Mutating a minibinder against a nuclear transport factor 2 domain protein

Our target was the putative nuclear transport factor 2 domain protein (AFU_orthologue AFUA_4G07835) from Eurotiomycetes.

Target sequence: MAPTEDAYAKVSTEAATEFVQSFYPALQSNRATIASFYSSPPSTIVFNGNPVADGNAVQEIFVSQMPPTHYEVQSFDCQIINKQYPTATIGRQIDPRKDISILVVVSGYVRFGESRDLPQRGFSETFVLVPNPSSEGGKGKRRRDWLIQTQNFRLVV

Starting binder sequence: GERYYYDPSAEADPDVPGSSAQTINLKPTRDPLFFAFQLEAHGLAAQFVRELQAAAPGESGETDAEILARFLRRMDDLQQRYEELRNQ

Folding the sequences together gives this model.
Amino acid sequence: MAPTEDAYAKVSTEAATEFVQSFYPALQSNRATIASFYSSPPSTIVFNGNPVADGNAVQEIFVSQMPPTHYEVQSFDCQIINKQYPTATIGRQIDPRKDISILVVVSGYVRFGESRDLPQRGFSETFVLVPNPSSEGGKGKRRRDWLIQTQNFRLVV
Amino acid sequence: GERYYYDPSAEADPDVPGSSAQTINLKPTRDPLFFAFQLEAHGLAAQFVRELQAAAPGESGETDAEILARFLRRMDDLQQRYEELRNQ
Repeated sequence: MAPTEDAYAKVSTEAATEFVQSFYPALQSNRATIASFYSSPPSTIVFNGNPVADGNAVQEIFVSQMPPTHYEVQSFDCQIINKQYPTATIGRQIDPRKDISILVVVSGYVRFGESRDLPQRGFSETFVLVPNPSSEGGKGKRRRDWLIQTQNFRLVV
Repeated sequence: GERYYYDPSAEADPDVPGSSAQTINLKPTRDPLFFAFQLEAHGLAAQFVRELQAAAPGESGETDAEILARFLRRMDDLQQRYEELRNQ
């Protein structure tokens, strides 16, 4: 009855890949959509040791304060987490996929500023992704399958 | 600079469902210290998953939030160690 490890690996790989391929471009060039990547509070969001309240706050930082950034994702790991994280309002779980979370650890480089002469900084970023509780009626707009519940970004120099 | 690749063939722990970390390598790193950091970060992530799965509800007294906080502290400590190593 239980899904095999291959089925879990496929779900987590597909989810992590879709997430990484959409989130970092949003941080670079579609900052008005940043908040849509995040679950409802409570969430755990830390940027280089600085806590951030929620996804709207992250979006505001990128829209108002962050210089143009250029990410080069080098690699990422993903793993299924079978226990539900402490999220207050994911909604009712009807789909078996709603009983899992995904741990994603991303490594890469980031440049703050437009000039290609500016130095790249190494970064590591950890996410816990949780299922989006939205109903199945959507057509893809704002209907991401997975949302950020936990994020920890660190520059690695 | 030299280039390093993360090895995607890392062994899964067959006793832990979902312990099979899947690694997707997009580009080689040119920084051996950063590569070492990535390997250790991967190990901490795997440990976090094992601790969550070992914590039976109502038996250990440790919550998922406490386990998460410990993982984040370990990641912060790891990052600090690598900053110190780079500045030597």

Every structure and outcome here came from computational predictions of the interface, and none was measured.

1. We begin with Q38R, in the binder's first helix, where glutamine hydrogen-bonded to target S75 and rested against S107. After this mutation, the binder was predicted to hold the target far more tightly than the starting design did. Arginine formed hydrogen bonds with target Q74 and S107, while binder N25 picked up target S75. Its length and hydrogen-bond donors probably suited this polar patch, and Q38R joined the running best.

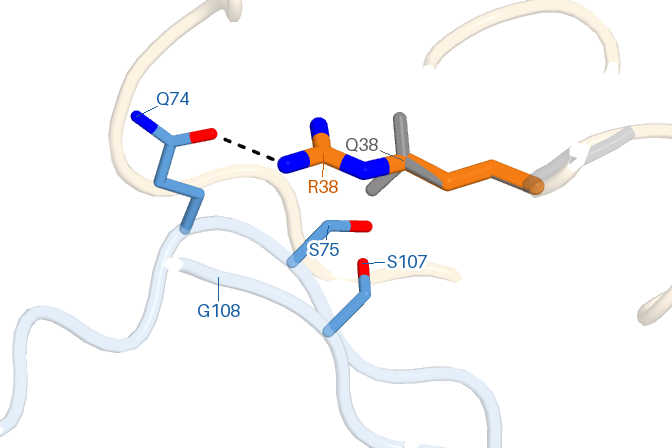
Q38R near target Q74, S75 and S107, with the old side chain gray, the new one orange and target residues blue. Only one of the repeated predictions is pictured each time, with dashes for its possible hydrogen bonds; only those that persist from model to model count as bonds in the text.

2. R38H replaced that arginine, the partner of target Q74 and S107. The mutation greatly weakened predicted binding. Histidine bonded to target S75 and S107 but missed Q74, and binder N25 lost its bond, suggesting that arginine's reach mattered.

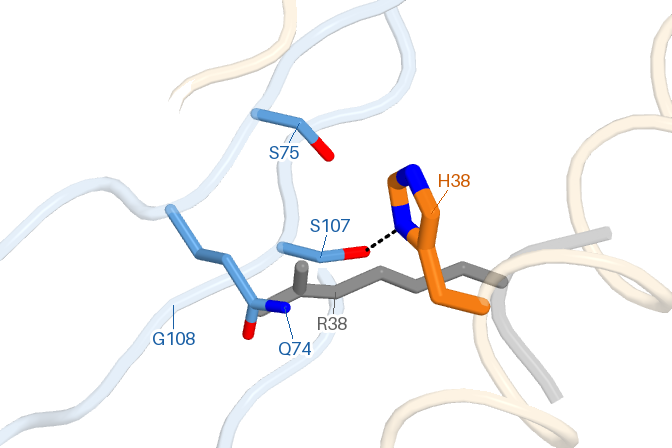
R38H beside target Q74, S75 and S107.

3. In the binder's second helix, F71R changed a ring that lay against target T126. This variant behaved in the predictions as a severely compromised binder. The complex could not be placed reliably, so we can only suspect that a charge was unwelcome where the ring had been.

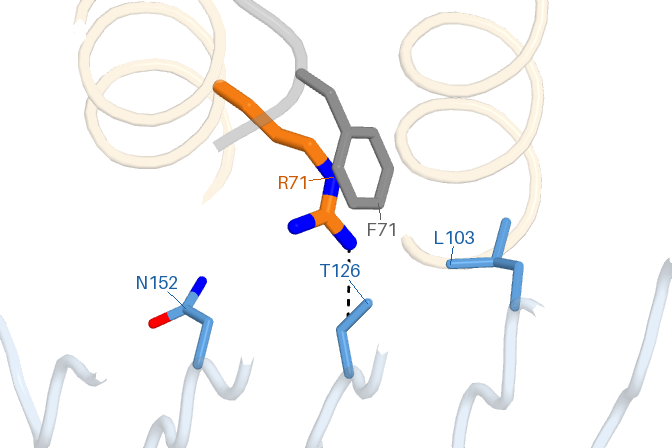
F71R with target L103, T126 and N152.

4. F71Y added a hydroxyl to the same ring beside target T126. It was expected to raise affinity, and was carried forward. Tyrosine kept the packing and also hydrogen-bonded to T126, a likely source of the gain.

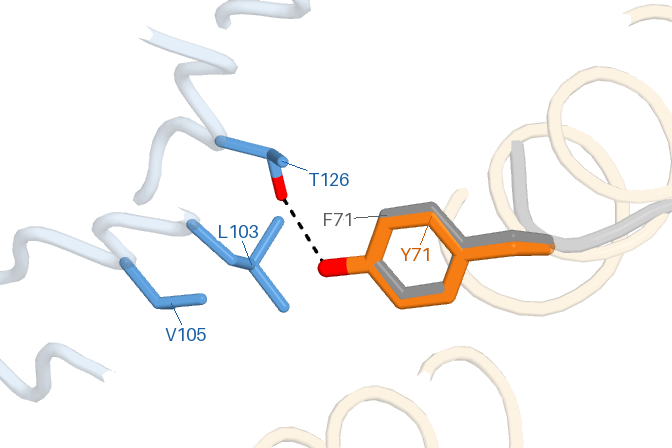
F71Y with target L103, V105 and T126.

5. The next design combined D31N, F37Y, Y71K and R86L. Binder loop residue D31 had grazed target Y109 and V157; on the helices, F37 met target S124 and V156, Y71 target T126, and R86 target V157. After these mutations, the modelled binder held on far more loosely than the running best. Y37 bonded to target S124 but left V156, K71 found no stable partner, N31 still grazed target Y109, and L86 kept target V157. Losing the ring at 71 was a plausible cause, given F71R, but was not isolated.

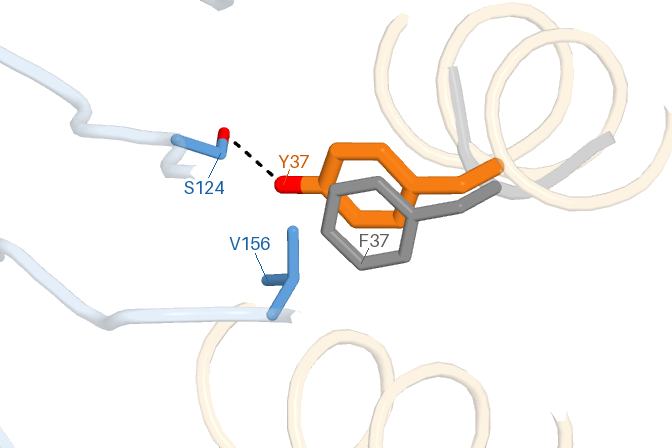
F37Y beside target S124 and V156.

6. On the binder's strand, N25Y replaced an asparagine that hydrogen-bonded to target S75. It sharply weakened computed binding. Tyrosine leaned on S75 without bonding, and the hydrogen bonds from binder T23 to target D77 and from binder R38 to target Q74 disappeared. The bulky ring probably disturbed this polar network.

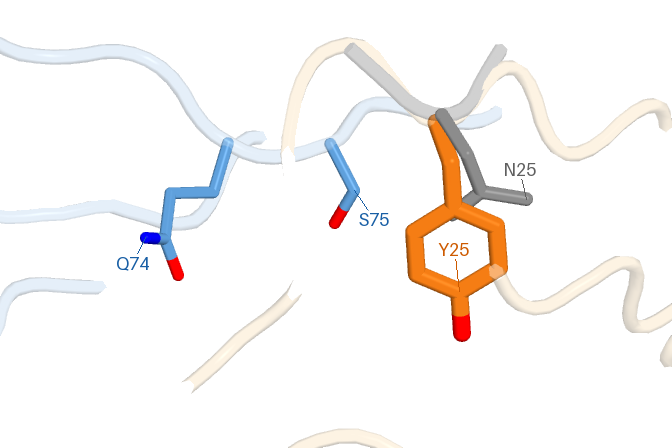
N25Y beside target Q74 and S75.

7. L52D changed a leucine in the binder's first helix that nestled against target I81 and Y85. The variant was modelled as a much poorer binder. Aspartate hydrogen-bonded to Y85 and still touched I81, but holding a charge against that nonpolar side chain was probably costly. Binder R38 also lost its bond to target Q74.

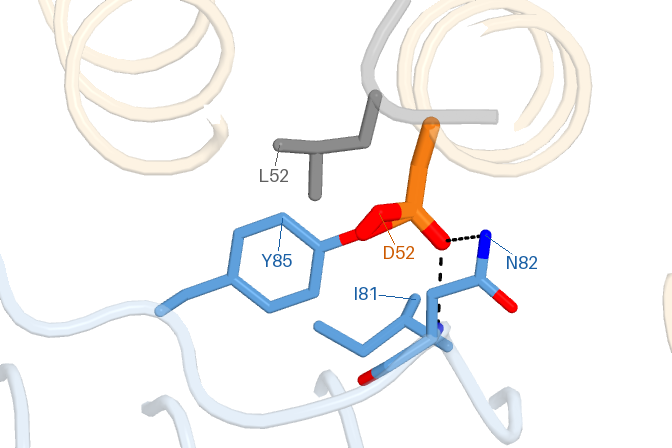
L52D with target I81, N82 and Y85.

8. In the same helix, A45L enlarged an alanine that scarcely reached target Q79, L103 and V105. The mutation was expected to raise affinity, and entered the running best. Leucine pressed against target D77, and the binder shifted, bringing its L26 onto target F76 and its F48 onto target Q79 while giving up some other contacts. Filling spare room may have helped, though we cannot separate that from the shift.

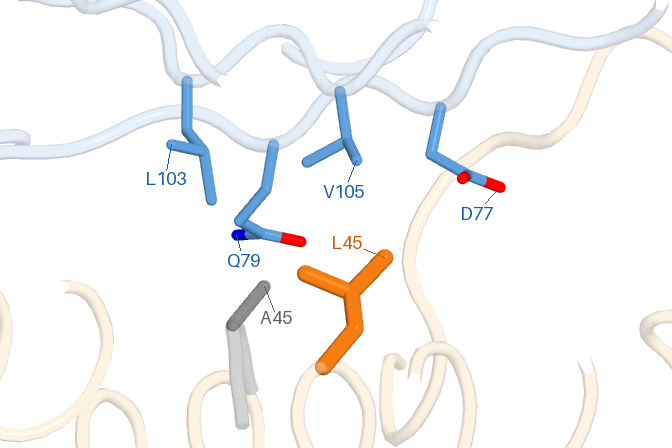
A45L among target D77, Q79, L103 and V105.

9. Y71F removed the hydroxyl from the binder's tyrosine, which now rested on target L103. Afterward, the binder was predicted to hold on about as tightly as the running best, so Y71 stayed. Phenylalanine touched target L103 and V105. With the bond to target T126 already gone in the shifted arrangement, the ring alone apparently sufficed.

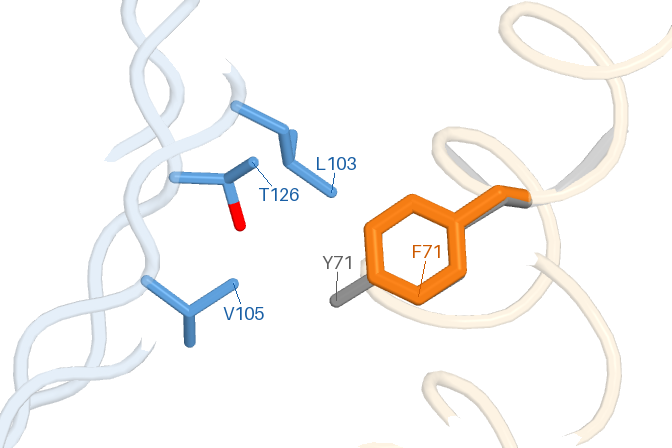
Y71F with target L103, V105 and T126.

10. D76E lengthened an acid in the binder's second helix that hydrogen-bonded to target N152 and formed a salt bridge with R154. It left predicted binding essentially unchanged and was not kept. Glutamate only brushed those residues, so the original bonds may have offered little net benefit.

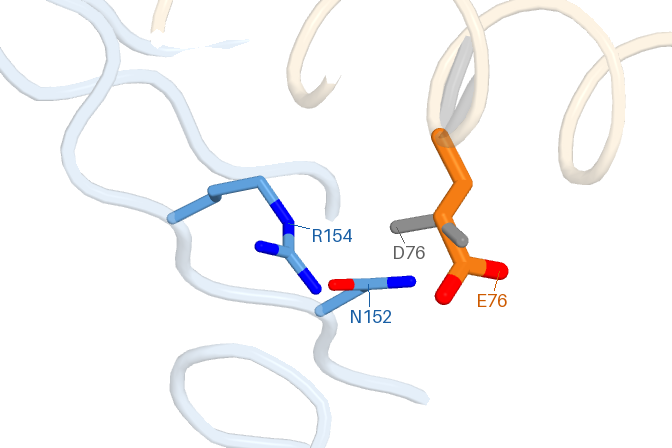
D76E beside target N152 and R154.

11. Back in the first helix, F48L replaced a ring lying across target Q79, I81 and L103. The variant was computed to be roughly equivalent to the running best, and F48 stayed. Leucine made only glancing contact with target I81 and L103; the contacts did not explain why this cost so little.

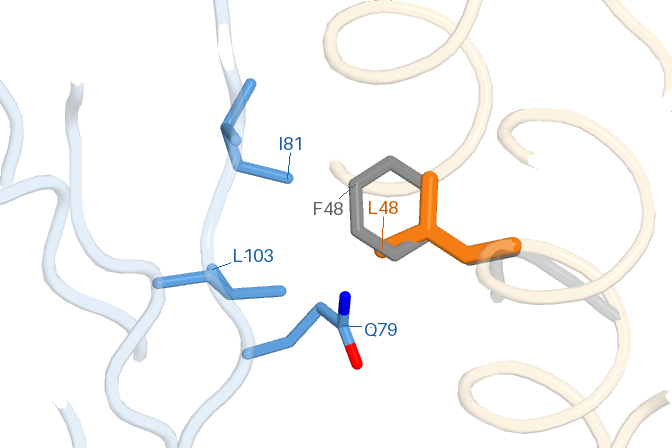
F48L with target Q79, I81 and L103.

12. K27Y changed a binder loop lysine that formed a salt bridge with target E72 and a backbone hydrogen bond with Q74. It was expected to leave affinity intact, and was not adopted. Tyrosine lost the bridge but kept the packing against both residues and the backbone bond, which perhaps mattered more than charge.

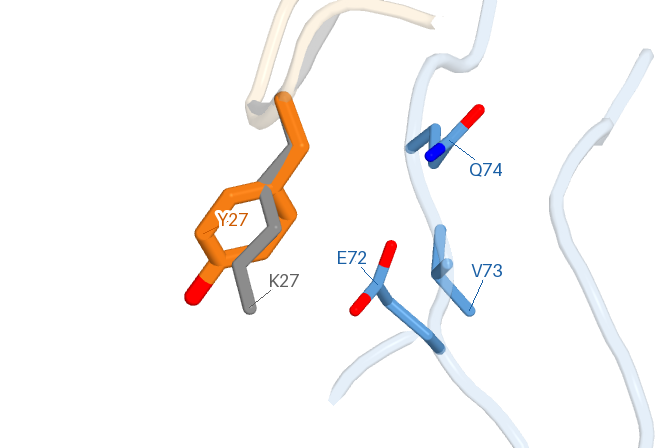
K27Y beside target E72, V73 and Q74.

13. L33F enlarged a residue of the binder's first helix that sat against target V157. After the mutation, the predicted hold was about as tight as before, and L33 stayed. Phenylalanine met the same valine, apparently finding no further surface for its larger ring.

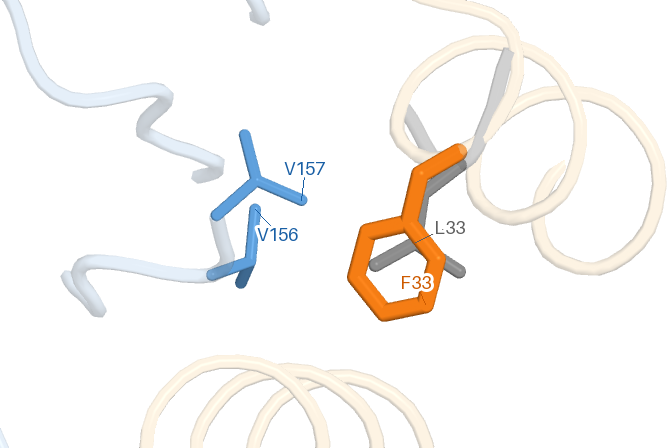
L33F beside target V156 and V157.

14. D76G removed the binder side chain that bonded to target N152 and R154. This left modelled binding about the same, and was not carried forward. Glycine merely skimmed N152, again suggesting that those bonds were dispensable, perhaps because water could satisfy the same groups.

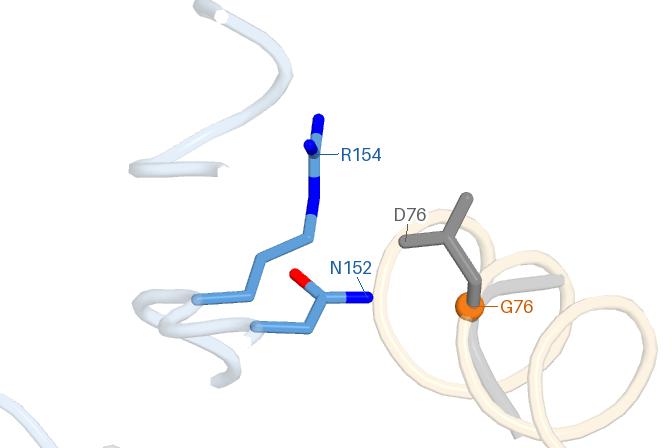
D76G beside target N152 and R154.

15. A21L, T23R, A46R and Q79M came together. In the binder, loop residue A21 had grazed target C78 and Q79, strand residue T23 hydrogen-bonded to target D77, and A46 in the first helix had no lasting contact. The binder's own Q79, in the second helix, bonded to target S124 and lay against R154 and V156. The variant behaved as an improved binder in the predictions and became the running best. L21 made a backbone hydrogen bond to target Q79, R23 formed a salt bridge with target D77, M79 kept the packing without the bond, and R46 stayed unengaged. Binder S20 also reached target E5, Y8 and A9. Charge pairing and the loop contacts may both have helped, but no single mutation could take the credit.

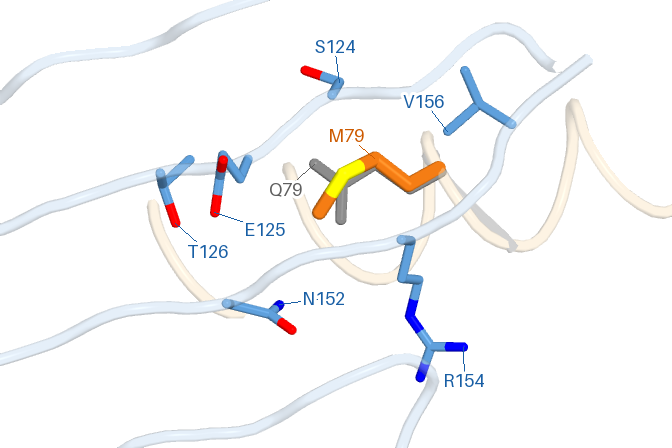
Binder Q79M among target S124, R154 and V156.

16. Another design combined Y4E, F34L, P57R and M79Q. Binder loop residues Y4 and P57 had brushed target Q21 and Y85, respectively. F34, in the first helix, spread over a target patch including S107, Y109, V156 and V157, while M79 touched target S124, R154 and V156. The set was expected to leave affinity about the same, and was not kept. E4 and R57 had no stable partners, L34 retained only target Y109 and V157, and binder Q79 regained its bond to target S124. New contacts, including a bond from binder D31 to target Y109, may have offset the lost packing.

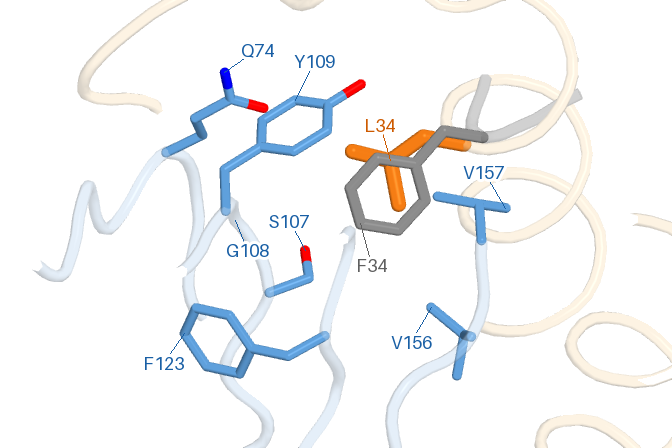
F34L among target S107, Y109, V156 and V157.

17. D64A shortened an aspartate in the binder's second helix that hydrogen-bonded to the backbone of target N82. After D64A, the binder was predicted to hold on about as tightly as the running best, so D64 stayed. Alanine just grazed target I81, while binder S20 gained a bond to the backbone of target I80. The lost bond was probably minor or compensated.

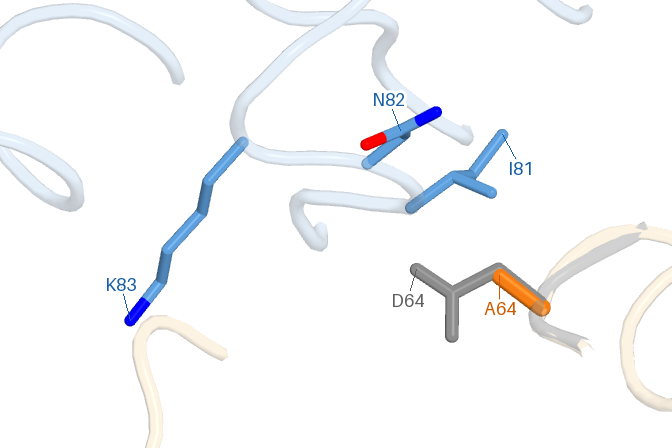
D64A with target I81, N82 and K83.

The best overall was design 15, carrying A21L, T23R, Q38R, A45L, A46R, F71Y and Q79M. It was predicted to bind far better than the start, with a confidently modelled interface.

Final binder sequence: GERYYYDPSAEADPDVPGSSLQRINLKPTRDPLFFAFRLEAHGLLRQFVRELQAAAPGESGETDAEILARYLRRMDDLMQRYEELRNQ

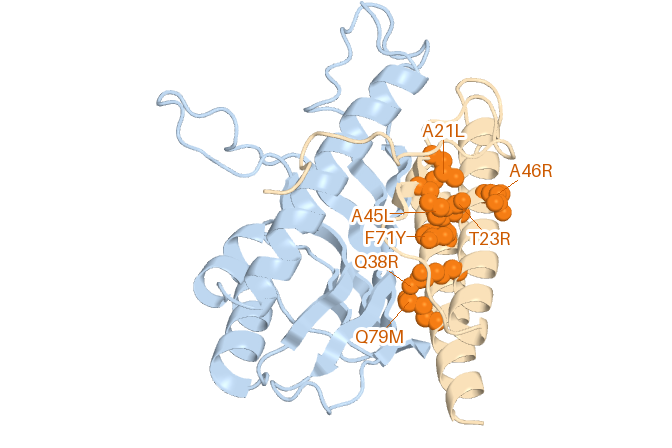
The final complex, with the target pale blue, the binder pale orange and side chains that differ from the start as orange spheres.

So what did this target want? The predictions favored a binder whose residues 22 to 27 paired backbone to backbone with target Q74, F76 and C78, while its helices covered the neighboring strands. On the binder, they favored a long hydrogen-bond donor, arginine, at 38, a compact polar asparagine at 25, leucine over alanine at 45, a nonpolar side chain at 52 and an aromatic ring at 71. Arginine at 23, facing target D77, and phenylalanine at 37 belonged to the preferred design, though neither was tested alone.

Binder positions 27, 33, 48, 64 and 76 tolerated the mutations tried, so a visible contact was not always a needed one. The changes to avoid, by these predictions, were a shorter side chain at 38, a bulky ring at 25, an acid at 52 and a positive charge at 71.